Engineer: The target is a glyoxalase/bleomycin resistance protein/dioxygenase from Rhodobacterales: MITGLDHINLQTVQLAAMVKWYDEVMHLHPGKRPAFPFDGAWLYAGDRPVIHVVEVADAPPPAADLALEHVAFRASGLPAFVRRLREGNHRHRLVQVPGVPIVQVNVWDPDGNHLHVDFDAAEADGQGFEIEPFRVSKIEA

The starting binder is an antibody Fv, numbered sequentially along each chain: VH: QVQLQESGPGLVKPSQTLSLTCSFSGFSLADSFVAVGWIRQPSGKGLEWLAYIIGGLESKYNPSLKSRLTISKDTSKNQVSLKITSVTAADTAVYFCARRENYYFGYWGQGTLVTVSS VL: DIQMTQSTSSLSASVGDRVTITCRASQRAYYSLAWYQQKPGKAVKLLIYYASTLESGVPSRFSGSGSGTDYTLTISSLQQEDFATYFCQQGSKGTFTFGQGTKLEIK

Structure prediction before any mutation:
Amino acid sequence: MITGLDHINLQTVQLAAMVKWYDEVMHLHPGKRPAFPFDGAWLYAGDRPVIHVVEVADAPPPAADLALEHVAFRASGLPAFVRRLREGNHRHRLVQVPGVPIVQVNVWDPDGNHLHVDFDAAEADGQGFEIEPFRVSKIEA
Amino acid sequence: QVQLQESGPGLVKPSQTLSLTCSFSGFSLADSFVAVGWIRQPSGKGLEWLAYIIGGLESKYNPSLKSRLTISKDTSKNQVSLKITSVTAADTAVYFCARRENYYFGYWGQGTLVTVSS
Amino acid sequence: DIQMTQSTSSLSASVGDRVTITCRASQRAYYSLAWYQQKPGKAVKLLIYYASTLESGVPSRFSGSGSGTDYTLTISSLQQEDFATYFCQQGSKGTFTFGQGTKLEIK
């Protein structure tokens, strides 16, 4: 019986930049990792290492060419998250999910991997955020 | 609680084989997160990593010491052993065993002095 | 092989001083960079890993920083028990090298 998604694995040629971005932007922090003979990091949400990063010699194919288009996280603290993105001048886009009380914050890591972080839409109340309507461009084009 | 303790011969004659044993408690080499390694320190000098062994992966050795080193484990006894062949006075040092996780050694033994002298 | 250099072999300081110990790597080391404390007759103690992350139980007066090839260990207000030898270490690609050590002595 599958009980949930355990982690994702990312290959990168820029381990330092990737770990720094996830640590500072996503608050997914480096922590305990097995004694592998190759370089990498395990990035933690609380006690769970949800992203495994491996440094490789040659750049993997660009993320835009992959069918696995994004990874999503659920979180709280939407105003603080948006403030970090603005202050760090990180690319982001807020989107309202139709029919559910969720606002997505779309972000791209240093390798261009697409992620979004989902928040309760009530957290956007009174904040004055510019929230775009949901678009399914690859389906509707 | 994690503890490691080295044992060795104290004195070894030149050209002989130096054998060291690390006995540890509070963890097992069946844990894929850890390795046990050996580091040495000549008197008044810096630290030199020698080797480590991981429960489920191959051992790794300091390349500068070539084929003089052999590391082995006995998982049921919680022991790791190191052999150094053809010793000289340059192998006189305090020998530490330590538990490795990730990129660092988190727990160290007290060390055991080995003197190479005739 | 990544070489680790601690150009200062000893420092003299007084209790209460701010102390900085430096380490240079021949190549980028950041996530494999650790700092250790060694006292005579005591086991070696891990202080810092990932260049800047404090090991559990280590006092907050210790901090690590650095980027690229240059790294520092800082003790913000030196205590009597901090007089020891300090080593930096890199562990990239499953191999380990240590700096020569910096001995911190009472002035």

Where does it sit?

Analyst: The structures and binding effects here are all predictions, not measurements. I label binder residues heavy or light; unlabelled residues are the target's. The site centres on the stretch from P30 to W42. Heavy F33 rests against K32, P34 and W42, while heavy residues 100 to 103, in CDR-H3, make polar contacts along that stretch. The light chain meets P30, G31, P37 and D39, plus a helix at A16 and V19.

Engineer: Should the heavy E101→W/Y103→E variant bind worse than the start, our reference?

Analyst: Yes, it is predicted to bind worse. In the reference, heavy E101 forms a salt bridge with K32, and heavy Y103 lies against D39 and hydrogen-bonds to the G40 backbone. The variant has no reliable pose. Removing a charge pair and putting an acid near D39 could both hurt.

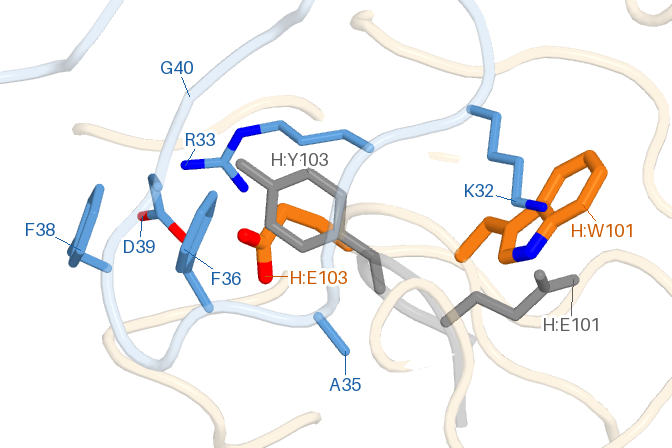
Heavy E101→W/Y103→E near K32, D39 and G40, with old side chains gray, new ones orange and target residues blue. Dashes in these pictures mark polar contacts in a single prediction; only those that persist from model to model count as bonds in the text.

Engineer: Any binding benefit from heavy Y103→L/light S92→Y?

Analyst: None, it's a predicted liability. Both original residues touch D39, light S92 through a hydrogen bond, and the variant cannot be placed with confidence. Losing one hydroxyl and moving another may upset that polar patch.

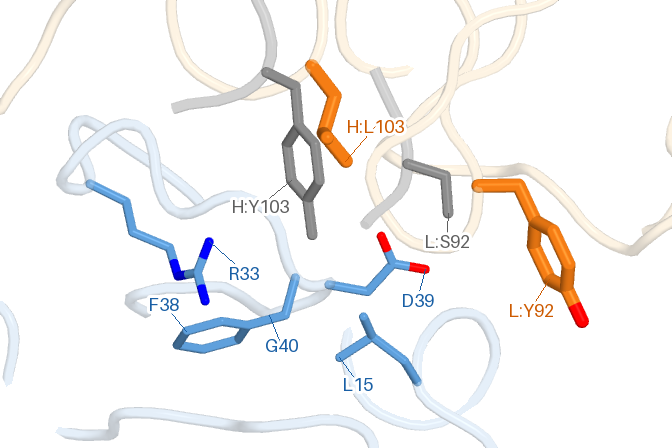
Heavy Y103→L/light S92→Y with R33, D39 and G40.

Engineer: Does light Y31→P disrupt association?

Analyst: No, predicted association improves, and this becomes the reference. The tyrosine touches A16 and V19, whereas the proline meets L15. Light Y30 now lies against V19 and K20, and light S67 hydrogen-bonds to K20. The compact, rigid proline may seat CDR-L1 better along the helix.

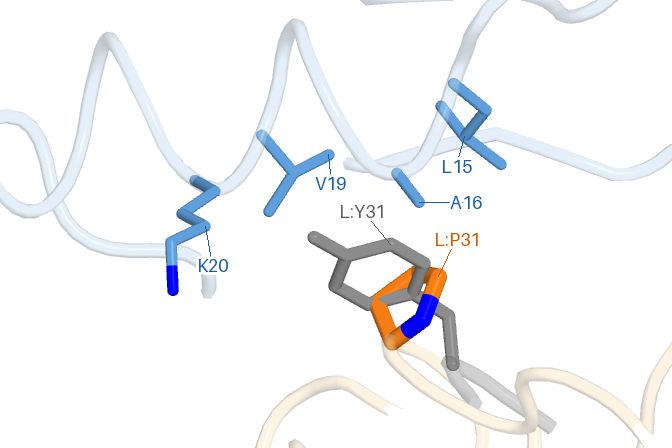
Light Y31→P with L15, A16, V19 and K20.

Engineer: Should heavy N102→Y/heavy Y103→L/light Y50→I bind worse?

Analyst: No, it is predicted to be about level with the reference, which stays. Heavy Y102 gives up the asparagine's hydrogen bonds to R33 but bonds to the G40 backbone, perhaps covering for heavy L103, which makes no lasting contact. Light I50 still touches P30 and G31, without the tyrosine's hydrogen bond.

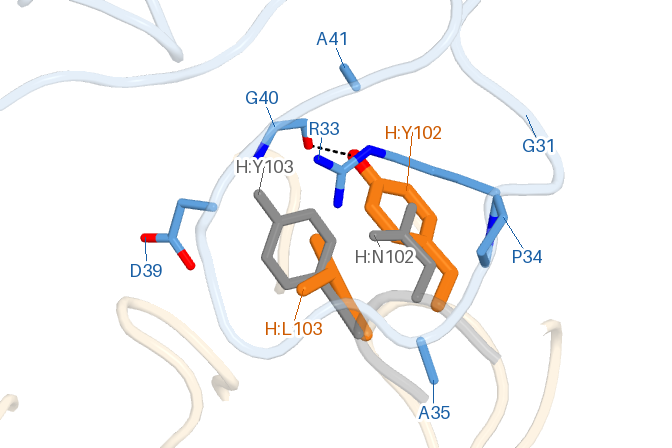
Heavy N102→Y/Y103→L with R33, D39 and G40.

Engineer: Any benefit from heavy N102→D?

Analyst: Yes, a predicted benefit, and it is carried forward. Aspartate keeps the packing and backbone hydrogen bond with R33, and turns the other hydrogen bond into a salt bridge. It offers the arginine an opposite charge with almost no change in shape.

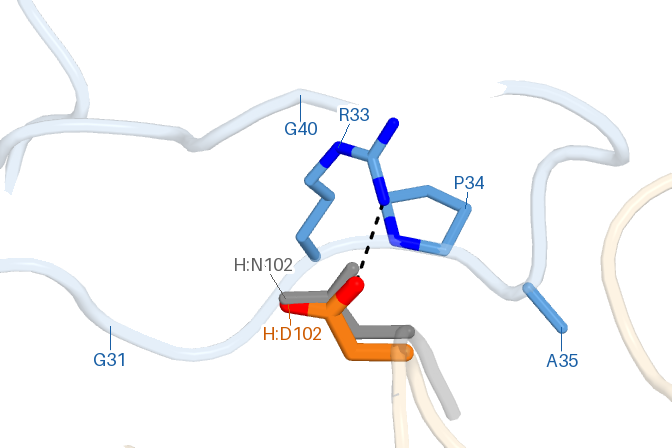
Heavy N102→D with R33 and P34.

Engineer: Does heavy D102→E disrupt association?

Analyst: Yes, predicted association weakens. The salt bridge and packing with R33 survive, but the backbone hydrogen bond goes. The extra methylene may force the backbone to move for the charges to pair.

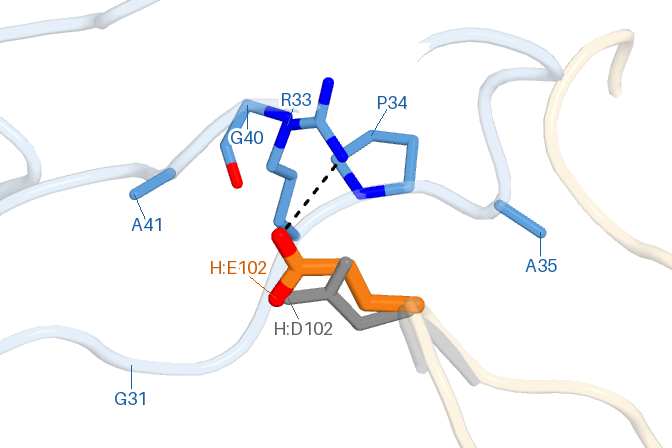
Heavy D102→E with R33 and G40.

Engineer: Should heavy L57→Y bind worse?

Analyst: No, expected binding is about the same, so the reference stands. Either side chain rests on P37, and the larger ring finds no new partner.

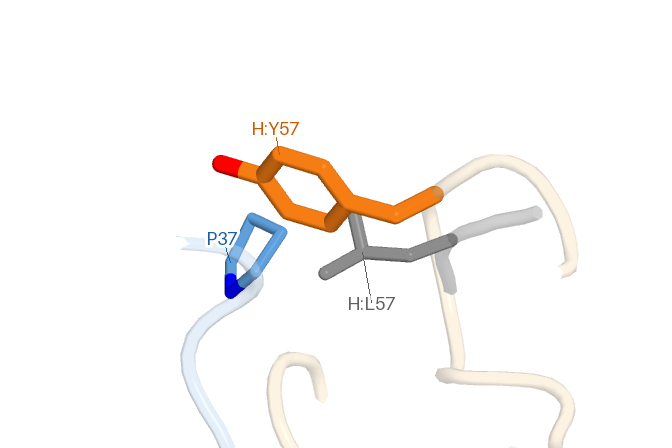
Heavy L57→Y with P37.

Engineer: Any benefit from heavy L57→K/R100→Y/D102→W?

Analyst: None, it's a large predicted liability, with no dependable pose. In the reference, heavy L57 touches P37, heavy R100 meets A35 and bonds to the F36 backbone, and heavy D102 pairs with R33. Two bulky aromatics probably suit that polar network poorly, but no single mutation can be blamed.

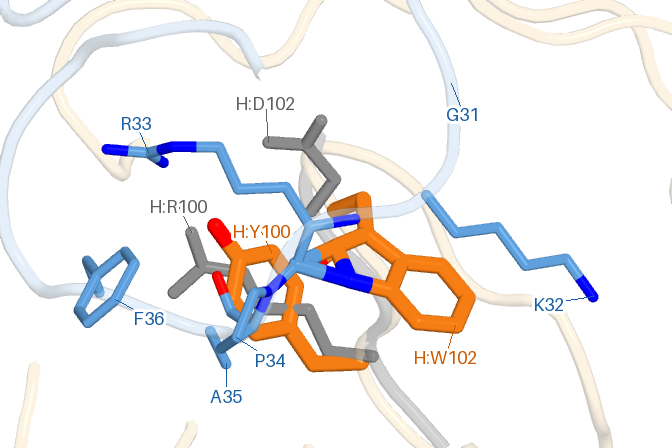
Heavy R100→Y/D102→W with R33, A35 and F36.

Engineer: Does heavy D102→I/light Y50→M disrupt association?

Analyst: Yes, severely in the prediction, and no trustworthy pose emerges. Isoleucine cannot form the R33 salt bridge, and methionine lacks the hydroxyl that light Y50 offers the G31 backbone. Either loss may matter.

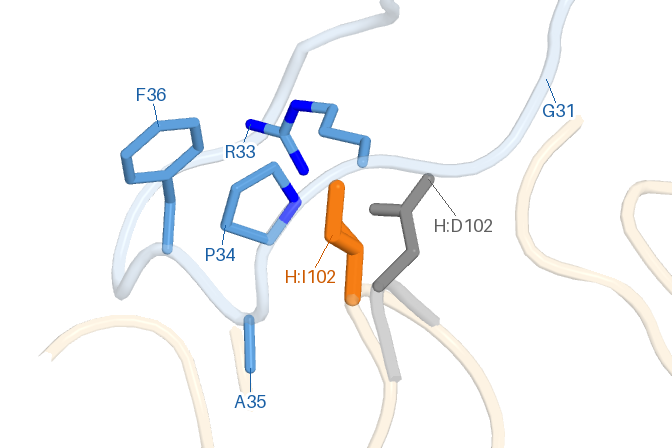
Heavy D102→I, laid onto the reference pose, with G31 and R33.

Engineer: Should heavy D102→N/light P31→S/light E55→Q bind worse?

Analyst: Yes, predicted binding is far worse, and the placement is uncertain. The two amides remove the charges pairing heavy D102 with R33 and light E55 with K32, while serine replaces the proline against L15. This variant alone cannot separate those effects.

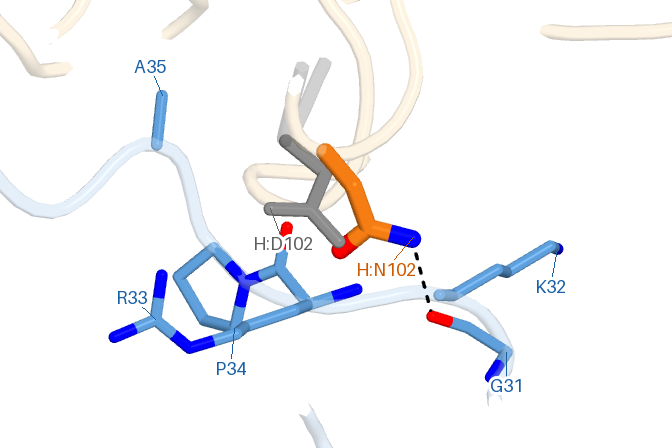
Heavy D102→N with K32 and R33.

Engineer: Any benefit from light P31→Y/S92→Y?

Analyst: None, it's a computed liability. Light Y31 reaches A16 and V19 as well as L15. Light Y92 swaps the D39 hydrogen bond for packing and bonds to the target's E55. However, light Y30 loses A16 and V19, and heavy D102 loses its backbone bond to R33. The new rings seem to gain contacts at other residues' expense.

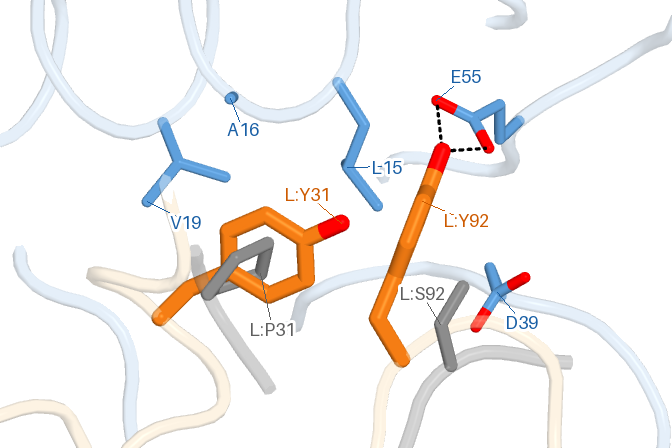
Light P31→Y/S92→Y with the target's L15, A16, V19, D39 and E55.

Engineer: Does heavy L57→M/light Y30→F disrupt association?

Analyst: No, modelled association is essentially unaffected, and neither mutation is kept. Heavy M57 touches F36 instead of P37. Light F30 holds A16 and V19 but loses K20, which suggests the ring matters more than the hydroxyl.

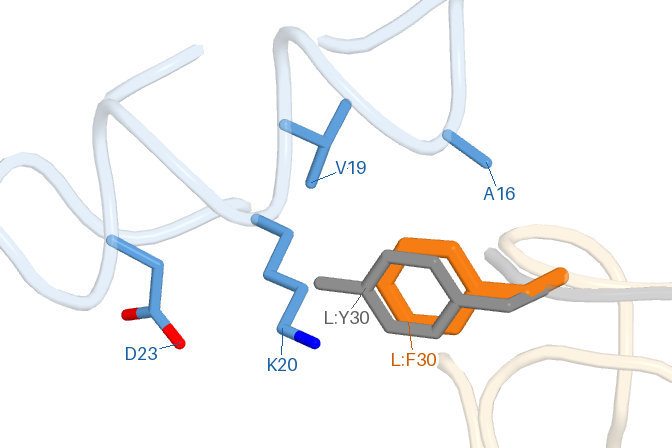
Light Y30→F with A16, V19 and K20.

Engineer: Should light P31→S alone bind worse?

Analyst: Yes, far worse by prediction, with no convincing pose. Proline and tyrosine both give the helix a nonpolar surface, which small, polar serine probably cannot, and serine may also loosen the loop. This mutation could by itself account for the drop in the earlier triple variant containing it.

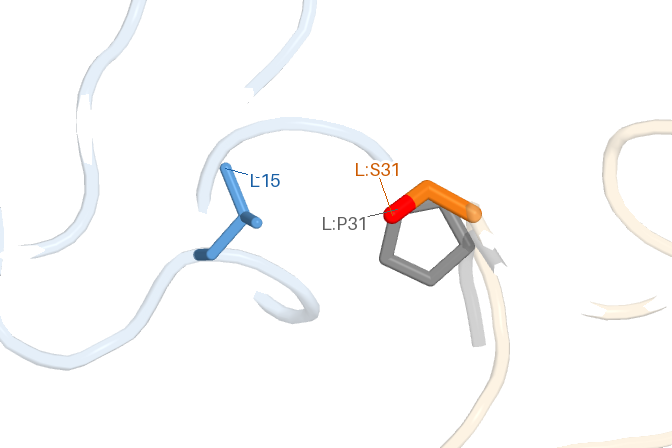
Light P31→S with L15.

Engineer: Any benefit from heavy I54→T/L57→Y?

Analyst: Yes, a predicted benefit, and both join the reference. Heavy position 54 only grazes A35 before and after, while heavy position 57 moves from P37 to F36. Heavy F33 gains packing against K32, R33 and W42 but loses its backbone bond to A35. Since heavy L57→Y alone is neutral, the smaller threonine appears to help, either by itself or by letting the tyrosine settle.

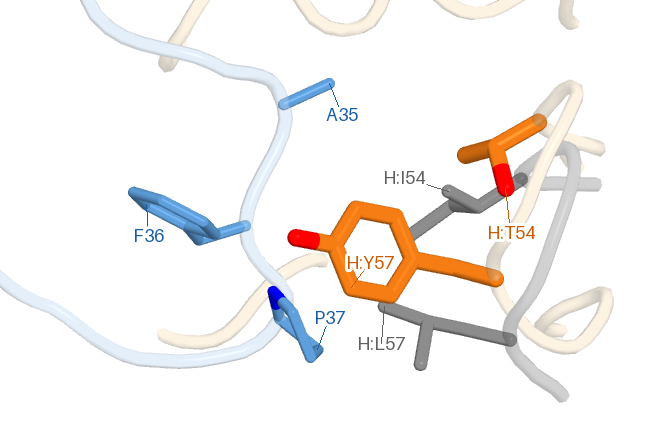
Heavy I54→T/L57→Y with A35, F36 and P37.

Engineer: Does heavy S32→E/heavy Y103→W/light Y30→D disrupt association?

Analyst: Yes, predicted association suffers, and the pose shifts. Heavy W103 only brushes the loop, without the tyrosine's hydrogen bonds to R33 and G40. Light D30 skims A16 where the ring covered A16 and V19, and heavy E32 loses the serine's faint contact with P34 and A35. A charge probably suits that nonpolar helix patch badly, though all three mutations may contribute.

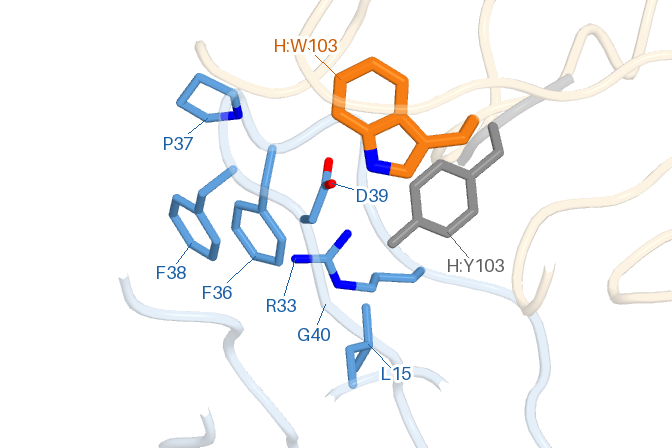
Heavy Y103→W with R33, D39 and G40.

Engineer: Should heavy G56→E/heavy G106→S/light E55→Q bind worse?

Analyst: No, it is expected to bind better, and it becomes the reference. None of these positions holds a steady target contact before or after; the earlier bridge from light E55 to K32 is already absent. Elsewhere, heavy S32 gains a backbone hydrogen bond with A35, and light S67 bonds to K20. The effect may be indirect, and the contacts don't show which mutation causes it.

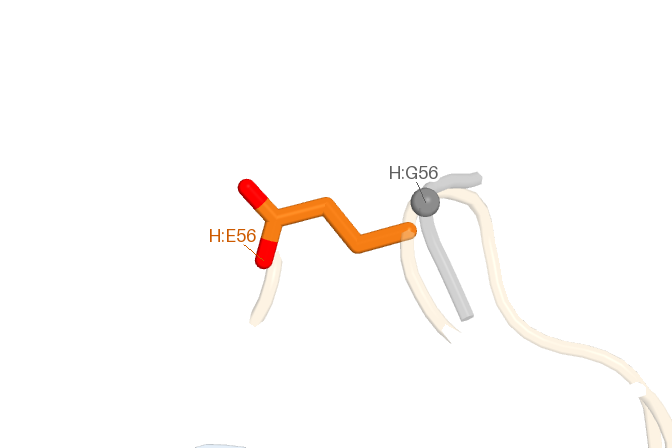
Heavy G56→E, with no target residue close enough to draw.

Engineer: Which design is best overall?

Analyst: That one, which is predicted to bind far better than the start and has a confidently modelled interface. It carries heavy I54→T/G56→E/L57→Y/N102→D/G106→S and light Y31→P/E55→Q.

Its sequence is: VH: QVQLQESGPGLVKPSQTLSLTCSFSGFSLADSFVAVGWIRQPSGKGLEWLAYITGEYESKYNPSLKSRLTISKDTSKNQVSLKITSVTAADTAVYFCARREDYYFSYWGQGTLVTVSS VL: DIQMTQSTSSLSASVGDRVTITCRASQRAYPSLAWYQQKPGKAVKLLIYYASTLQSGVPSRFSGSGSGTDYTLTISSLQQEDFATYFCQQGSKGTFTFGQGTKLEIK

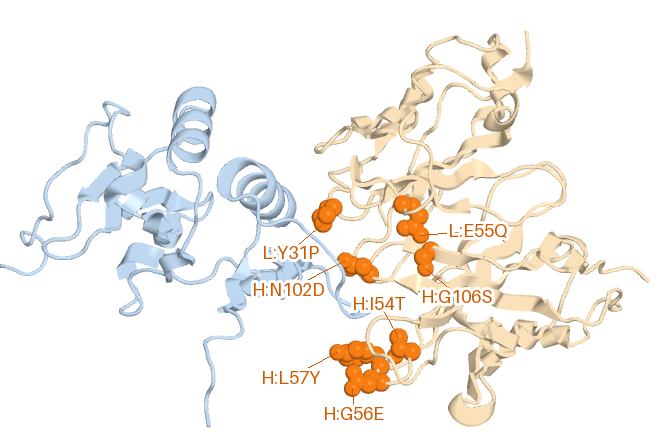
The final complex, with the target pale blue, the binder pale orange and side chains that differ from the start as orange spheres.

Engineer: So what does this target want from a binder?

Analyst: The predictions favor a short acid at heavy 102 against R33 and a proline at light 31 against L15, each supported by single mutations. They also favor a ring at light 30 on the helix and a tyrosine at heavy 103 bonding to R33 and G40, although that evidence comes from combined mutations.

Aromatics at heavy 33, heavy 57 and light 50 cover the stretch from P30 to W42, with heavy Y57 favored alongside heavy T54. Hydrogen bonds complete the interface: heavy S32 and R100 to the loop backbone, light S67 to K20, and light S92 and K93 to D39.

The predictions disfavor serine at light 31 and the longer glutamate at heavy 102. They also mostly go against replacing several polar contacts at once, and against added bulk that costs existing contacts elsewhere.